# Nanobody variants against the exosporium leader peptide

Target, the exosporium leader peptide from Bacillaceae: MSEENGFDSHGILNSAALDSNSIGPTLPPIPPFTLPSGPTGATGITGPMGATGSTGPTEPVPQSAFRAENPTSQSITEISTKVLFPTPIFDLNSEYDPLNSTFIPKQSGIYSIIASVVPFPDTPTIDQKFILLINVNGNPIERVDNYRENFNVNTVLMGTTASTIYRLNAGDTVEVFASFAGDTGTTVSGTNLNFFAAARFPSQ

Starting nanobody, numbered sequentially along the chain: EVKLVESGGGLVQPGGSLRLSCAASGSVSSIFVMGWYRQTPGKQRDLVADISIHRKTNYGDSVKGRFTISRDNTKNTVYLQMNSLKPEDTAVYYCYGLQPFEPAYWGQGTQVTVSS

Predicted structure:
């Protein structure tokens, strides 16, 4: 266990491996003992010797971005309800919980947050209002109201996007909520229609 | 690609009943909203009733309590039971359907005539 890798509790791995017995010596190169580790860039690279003469290497902050979708439909009522996005498309820092449709950042920072939902009301021949919220720790921090008057229109789509740039702390919960005002309805099923995504801006 | 075909129109005396049907063909999925508009001569089309894929109904004021809309999602078919018919219900009745991302679909219309 090298002090830096093993001591920092980042190393998981390393022991034993064995089969080689068949031929004699006591130890095998059994496979699982493989490896060091992707320490590669992490340990082998001294920090950049930038033109400024910066101090020694620092650990890079992991990239943070995710996108999740819901390819199926979900009923939406007059009661504000968490919109589910059970299908992760990518999650660079393991920050998205698809079972609860909750983004939980691991680092504090400034985040771009986007939610997009395509609803279809049950009663498209009356005036419609669809409300989309981005909630942080249960509190709305972005709200979009999409209002449509009935004009005998041929197509009733209320595709709605809430987007913001917001400071989050590590461990905050970020979730999407929606409701209709005065009606019920559903999200429209399909690929790329209903998604939830965020990314952290670079920081030092 | 979706076609709507109405049936069940005709002539009836005041107080009588008719049942309209409208079947959608050319779609592989249930139509999100189906319903009926009617047009009297010289007037714009008025909503009669519609019903969502979740069976939520909506009625025009002049037909509430007399007309009942229903649907069979497996057949992509909507039905309008018209009871207690009045001369002012005389109109061409047009089936319509709404799907996400598509213009509304309209049938060719069926005549309903209520006269003594």
């Amino acid at each position: 266990m090298s002090e830096e890798n093993g001591f920092d509790s980042h190393g998981i791995l390393n022991s034993a491996a064995l089969d080689s017995n068949s031929i004699g010596p006591t130890l095998p190169p059994i496979p699982p003992f493989t490896l060091p580790s992707g320490p590669t860039g992490a340990t082998g690279i001294t920090g950049p010797m930038g033109a400024t003469g910066s101090t020694g290497p620092t650990e890079p902050v992991p990239q943070s971005a995710f996108r999740a979708e819901n390819p199926t439909s979900q009923s939406i009522t007059e009661i504000s309800t968490k919109v589910l996005f059970p299908t992760p498309i990518f999650d660079l820092n393991s920050e998205y919980d698809p079972l609860n449709s909750t983004f939980i950042p691991k680092q504090s920072g400034i985040y771009s947050i986007i939610a997009s939902v395509v609803p279809f009301p049950d009663t498209p021949t009356i005036d419609q209002k669809f409300i989309l919220l981005i909630n942080v720790n249960g509190n709305p921090i972005e709200r979009v109201d999409n209002y449509r008057e009935n004009f005998n229109v041929n197509t009733v789509l209320m595709g709605t996007t809430a987007s913001t740039i917001y400071r989050l702390n590590a461990g905050d919960t970020v979730e999407v909520f929606a409701s209709f005002a005065g009606d019920t309805g559903t999200t429209v099923s399909g690929t790329n229609l209903n998604f939830f995504a965020a990314a952290r801006f670079p920081s030092q | 690609e979706v076609k709507l075909v109405e049936s069940g129109g005709g002539l009836v005396q005041p107080g009588g009943s008719l049942r309209l049907s409208c079947a959608a063909s050319g779609s592989v999925s249930s139509i999100f909203v189906m319903g009926w508009y009617r047009q009297t001569p010289g007037k714009q089309r008025d909503l009669v009733a519609d019903i969502s894929i979740h069976r939520k109904t909506n009625y025009g004021d002049s037909v509430k309590g007399r007309f009942t809309i229903s649907r069979d999602n497996t057949k992509n078919t909507v039905y309008l039971q018209m009871n207690s018919l009045k001369p002012e219900d005389t109109a061409v009745y047009y089936c319509y359907g709404l799907q996400p991302f598509e213009p509304a679909y309209w049938g060719q219309g069926t005549q309903v005539t209520v006269s003594s």

All structures and binding effects described here were predicted by computation, and none were measured.

Variant 1. Carrying P100→E in CDR3, the modelled complex appeared far less stable than the starting design, which remained the baseline. Binder P100 had rested against target F120 and V188, whereas the glutamate variant could not be placed reliably on the target. A charged, flexible side chain probably suited this nonpolar patch poorly.

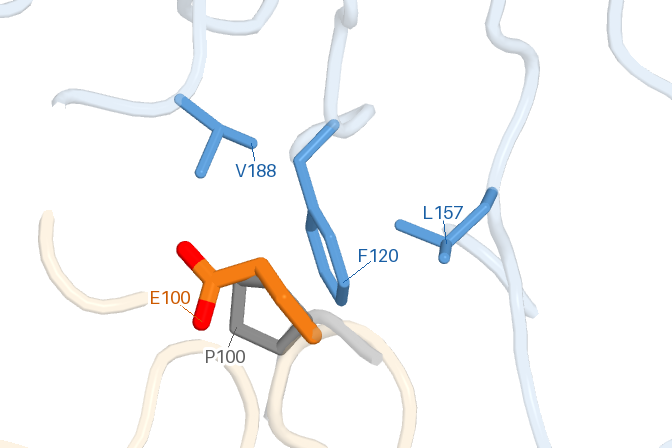
P100→E beside target F120, L157 and V188, with the old side chain gray, the new one orange and target residues blue. Throughout, dashed lines are the polar contacts of just the one model drawn; only those that persist from model to model count as bonds in the text.

Variant 2. For the H54→R variant, in CDR2, the interface was predicted to bind better. The histidine had hydrogen-bonded to target D122 and lain against target T186. Arginine formed a salt bridge with D122 and hydrogen bonds to target S75 and the backbone of target G185. Its charge and reach seemed to suit these polar loops, and the variant became the baseline.

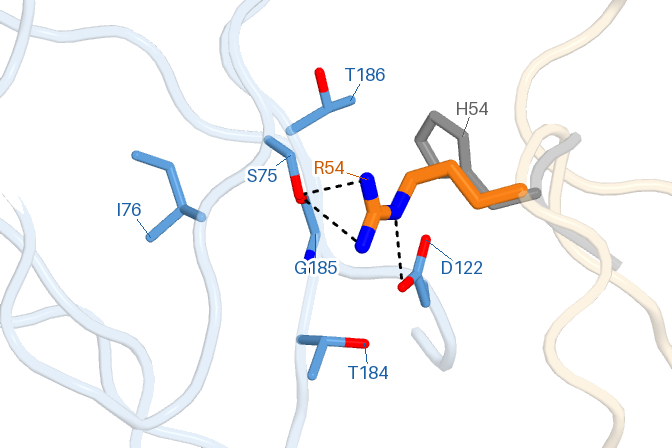
H54→R with target S75, D122, G185 and T186.

Variant 3. Once the binder acquired Q99→V in CDR3, the complex was computed to be less stable. Both side chains only grazed target F120, so local contacts did not explain the decline. Elsewhere, binder D50 lost its hydrogen bond to target T125, which suggested an indirect effect. The baseline was retained.

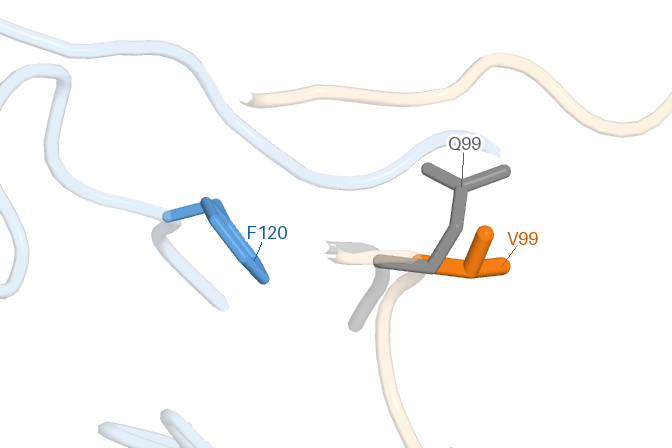
Q99→V beside target F120.

Variant 4. Judged against the baseline, S30→I, R55→M and Y96→F together conferred improved predicted binding. Binder positions 30 (CDR1) and 55 (CDR2) had no lasting target contact before or after. In CDR3, Y96 had only brushed target T125 and V153, while phenylalanine, lacking the hydroxyl, settled against T125. Binder D50 also gained packing with T125, and binder R54 with target T186. No single change could be credited, and all three entered the baseline.

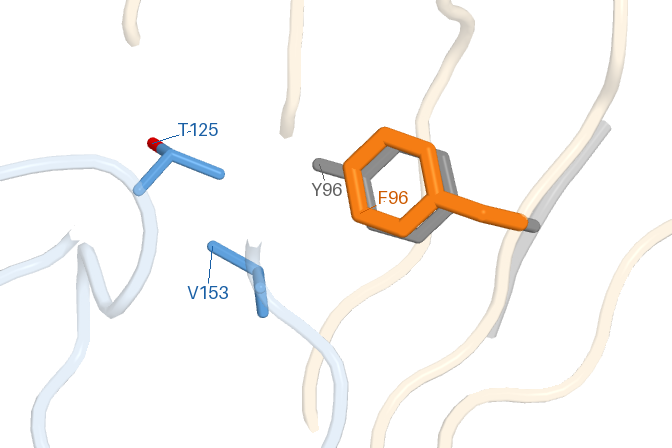
Y96→F with target T125 and V153.

Variant 5. After F32→P, Q99→V and E102→R, predicted binding was about on par with the baseline. In CDR1, F32 had contacted target F120 and V188; the smaller proline kept F120, while binder F101 picked up V188. Binder positions 99 and 102 still only skimmed target F120 and T155, respectively. Binder K56 lost its hydrogen bond to target T184, and binder F96 its packing with target T125. The set was not adopted.

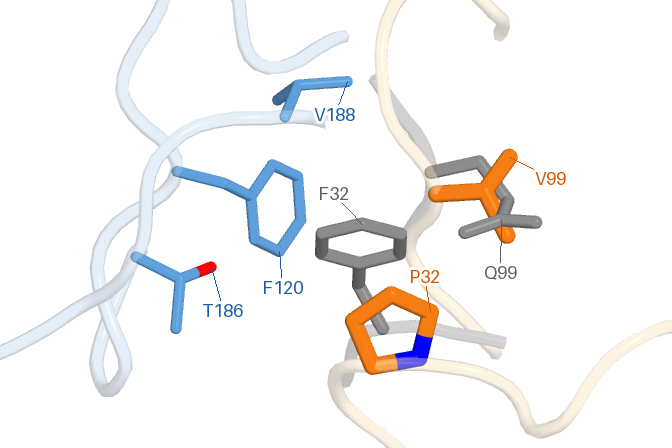
F32→P and Q99→V with target F120, T186 and V188.

Variant 6. The F101→P variant engaged the target far less strongly than the baseline in the model. This CDR3 phenylalanine had covered target V118 and L193, whereas proline met target L157 in a shifted pose. Binder L98 gained target F120, but binder S52 lost its hydrogen bond to target D122, and binder R54 its packing with target D122 and T186. The large aromatic ring had probably anchored the binder on this hydrophobic surface, and it was kept.

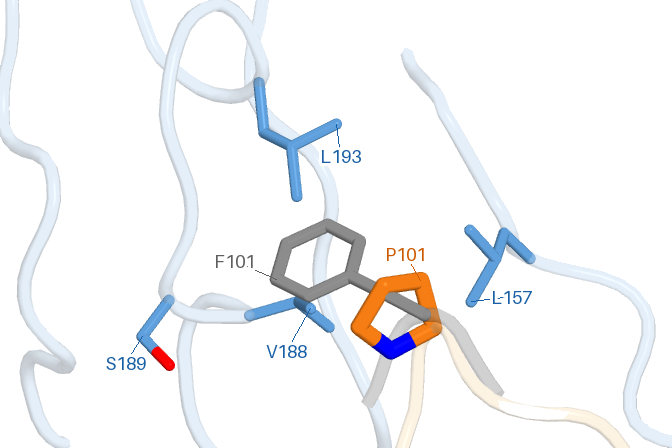
F101→P with target L157, V188 and L193.

Variant 7. Carrying S29→G, F32→P and Q99→V, the modelled complex appeared about as stable as the baseline. Binder position 29 made no persistent contact either way, and position 99 stayed at the fringe of target F120. Binder P32 again held F120 but not target V188, suggesting that an aromatic ring was dispensable at position 32. The baseline stood.

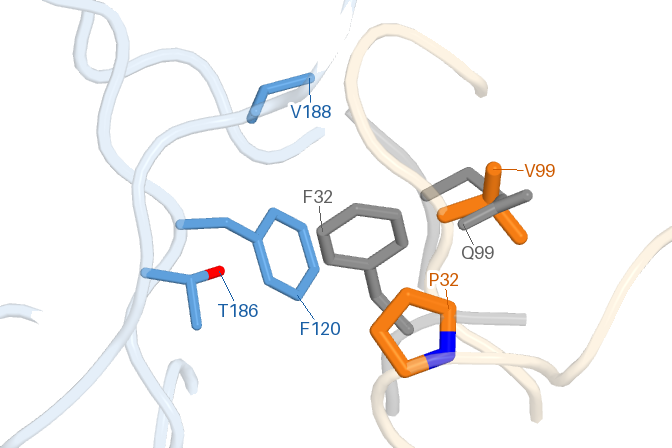
F32→P and Q99→V near target F120, T186 and V188.

Variant 8. For the variant with S52→N, F101→N, P103→S and A104→H, the interface was predicted to bind far worse. No dependable binding arrangement emerged. In the baseline, S52 had hydrogen-bonded to target D122 and F101 had covered target V118 and L193, while binder P103 and A104 made only glancing contacts. Losing the ring was a plausible cause, given variant 6, but was not isolated here. The set was dropped.

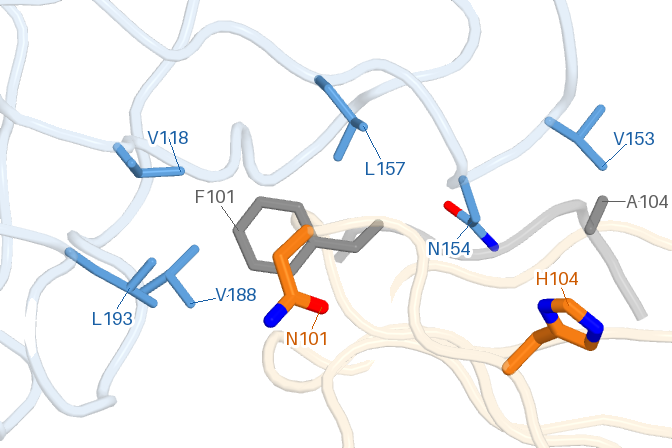
F101→N and A104→H with target V118, V153, N154 and L193.

Variant 9. Once the binder acquired A104→I in CDR3, the complex was computed to be less stable. Isoleucine pressed against target V153, which alanine had scarcely reached, and binder F101 gained target L157. Binder F96 lost its packing with target T125, although variant 5 had tolerated that loss. The contacts did not clearly explain the result, and alanine stayed.

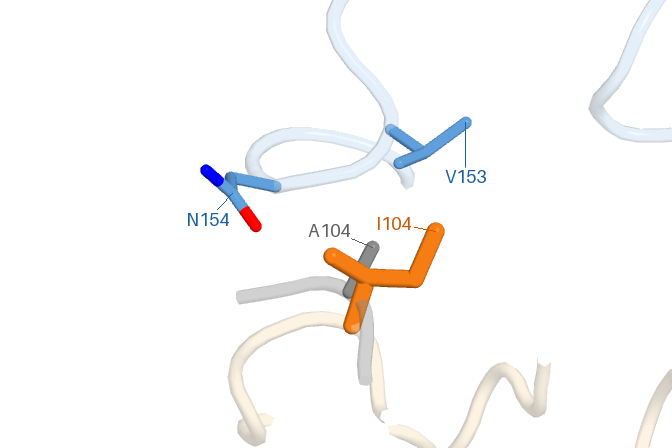
A104→I with target V153 and N154.

Variant 10. Judged against the baseline, P100→Q, E102→N and A104→E conferred greatly diminished predicted binding. The binder found no convincing position on the target. Binder P100 had sat on target F120 and V188, while binder E102 and A104 had lightly touched target T155 and V153, respectively. Polar groups facing nonpolar surface may have been responsible, though the changes could not be separated. None was kept.

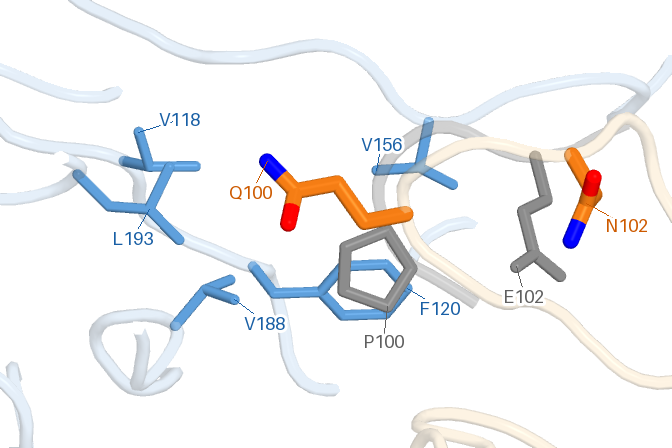
P100→Q and E102→N with target F120, V156 and V188.

Variant 11. After L98→F in CDR3, predicted binding was worse than that of the baseline. Leucine had packed against target P124 and V153. Phenylalanine kept P124 but traded V153 for target F151, and binder R54 lost its packing with target T186. The branched aliphatic side chain apparently fitted better than a broad ring, and it was retained.

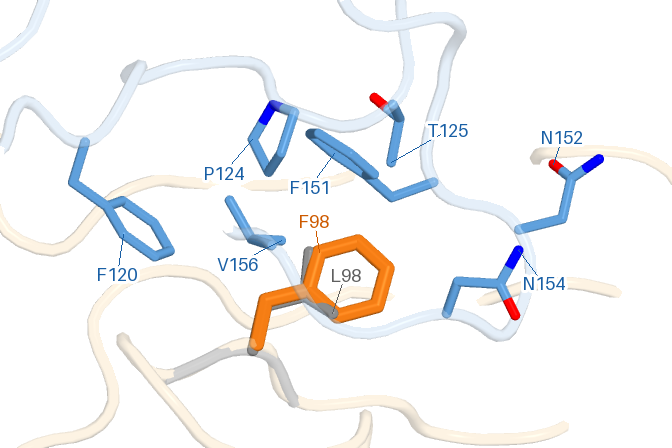
L98→F with target F120, P124 and F151.

Variant 12. The P100→F variant engaged the target far less strongly than the baseline in the model. Phenylalanine still contacted target F120 and V188, but binder R54 lost its hydrogen bond to target S75 and its packing with target T186. Hydrophobicity alone seemed insufficient, and proline's compact shape or backbone constraint probably mattered. The change was discarded.

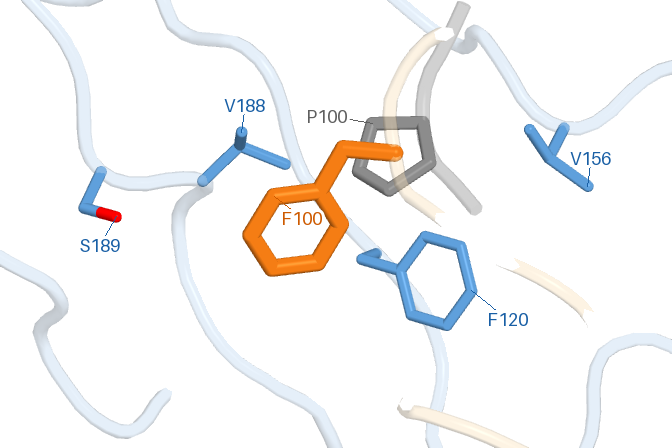
P100→F with target F120, V156 and V188.

Variant 13. Carrying P100→G, the modelled complex appeared far less stable than the baseline. Without the proline ring against target F120 and V188, no reliable pose was obtained. Glycine added neither bulk nor charge, so the loss pointed to proline's own packing and rigidity, consistent with the glutamate and phenylalanine results. Proline stayed.

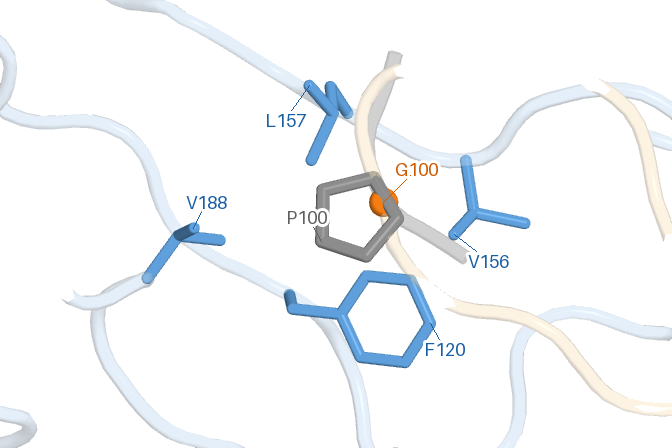
P100→G with target F120, L157 and V188.

Variant 14. For the variant with F96→N, P100→F and A104→L, the interface was predicted to bind far worse. The original residues had met target T125, target F120 and V188, and the edge of target V153, respectively; the variant could not be positioned with confidence. P100→F had already been very costly alone, and the share of the other changes was unresolved. The baseline was unchanged.

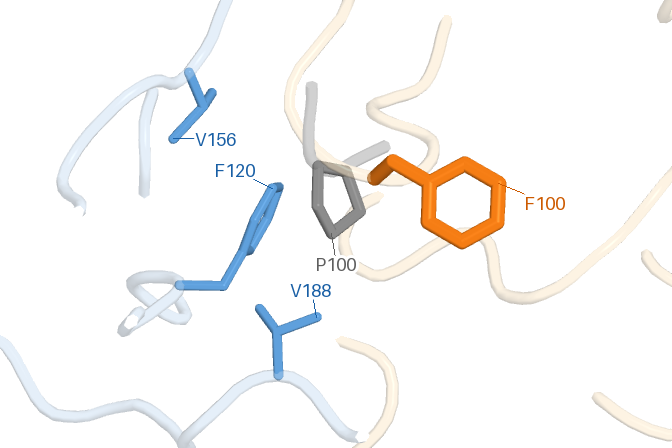
P100→F near target F120, V156 and V188.

Variant 15. Once the binder acquired F32→P, I53→S, Q99→V and E102→R, the complex was computed to be more stable. As in variant 5, binder P32 held target F120, binder F101 gained target V188, binder F96 left target T125, and binder positions 99 and 102 remained marginal. Only I53→S, in CDR2, distinguished the two variants, so it appeared to tip the balance in this background. Neither residue at position 53 touched the target consistently, leaving the gain unexplained by direct contact. All four changes entered the baseline.

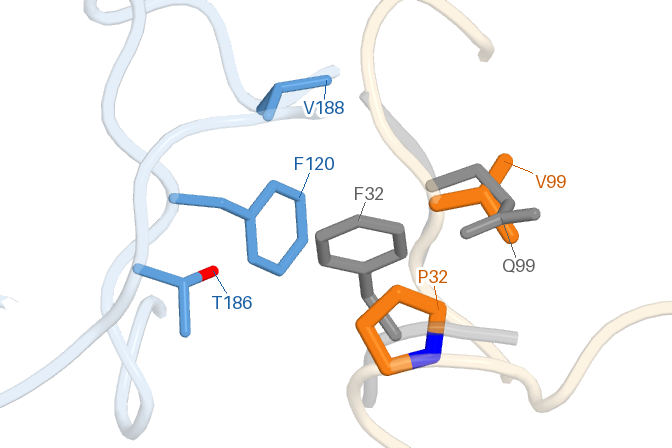
F32→P and Q99→V beside target F120, T186 and V188.

Variant 16. Judged against the baseline, P32→N, R54→H and N58→H conferred essentially no change in predicted binding. Binder N32 kept the contact with target F120. Binder H54 hydrogen-bonded to target D122 in place of the salt bridge and lost the bond to target S75. In CDR2, H58 preserved asparagine's contacts with target T123 and T125 and added target I126, possibly offsetting the loss of arginine. The set was not carried forward.

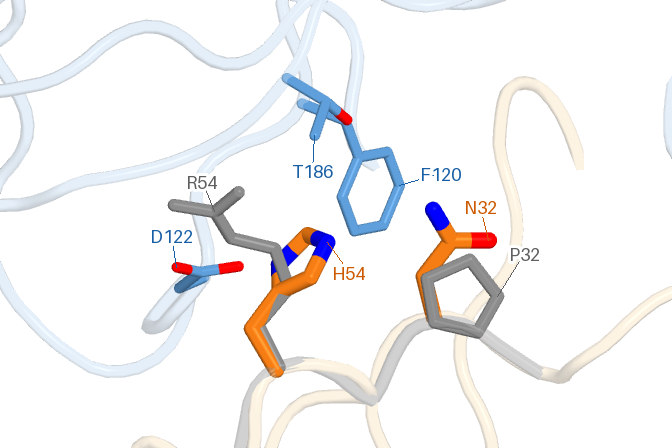
R54→H and P32→N with target F120, D122 and T186.

Variant 17. After R54→Y, predicted binding was far worse than that of the baseline. Tyrosine kept only the packing against target T186, losing the salt bridge to target D122 and the hydrogen bond to target S75. Both histidine and arginine had made polar contacts with D122, so leaving that carboxylate without a partner at this position was the likely cost. Arginine was retained.

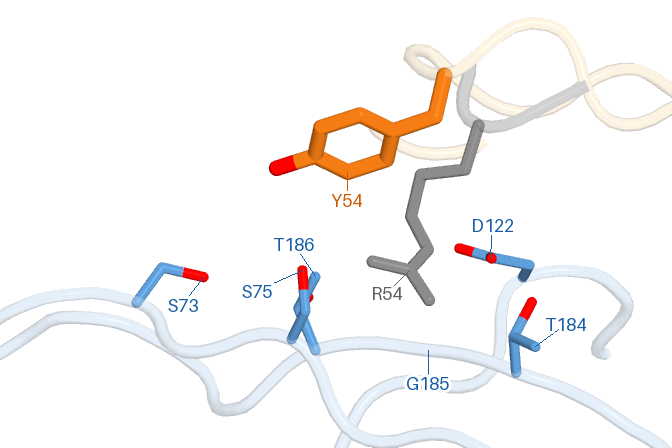
R54→Y with target S75, D122 and T186.

The best design overall was variant 15, which carried S30→I, F32→P, I53→S, H54→R, R55→M, Y96→F, Q99→V and E102→R. It was predicted to bind far better than the starting design, with a confidently modelled interface.

Final sequence: EVKLVESGGGLVQPGGSLRLSCAASGSVSIIPVMGWYRQTPGKQRDLVADISSRMKTNYGDSVKGRFTISRDNTKNTVYLQMNSLKPEDTAVYYCFGLVPFRPAYWGQGTQVTVSS

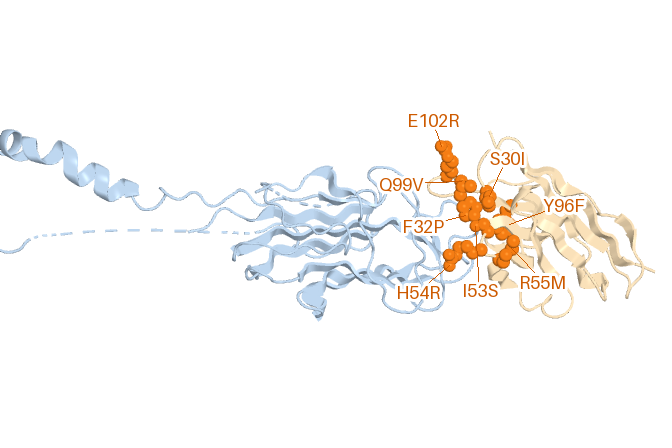
The whole final complex, with the target pale blue, the binder pale orange and side chains that differ from the start as orange spheres.

The predictions favored a binder that paired a nonpolar CDR3 with a polar CDR2. In CDR3, they called for a compact, rigid proline at 100 against target F120 and V188, and an aromatic ring at 101 over target V118, V188 and L193. Leucine at binder 98 and alanine at binder 104 were preferred to the larger residues tried near target V153, which binder Y37, F96 and W106 also contacted.

In CDR2, the predictions favored arginine at 54, pairing with target D122 and hydrogen-bonding to target S75, with histidine a workable alternative. The final model also joined binder K56 to target D183 by a salt bridge, and binder D50 and N58 to target T125 by hydrogen bonds, though none of these positions was varied alone. Binder position 32 and the peripheral sites 30, 53 and 55 accepted changes in combination. The predictions disfavored replacing binder P100 or F101, adding bulk at 98 or 104, and giving position 54 a side chain that made no polar contact with target D122.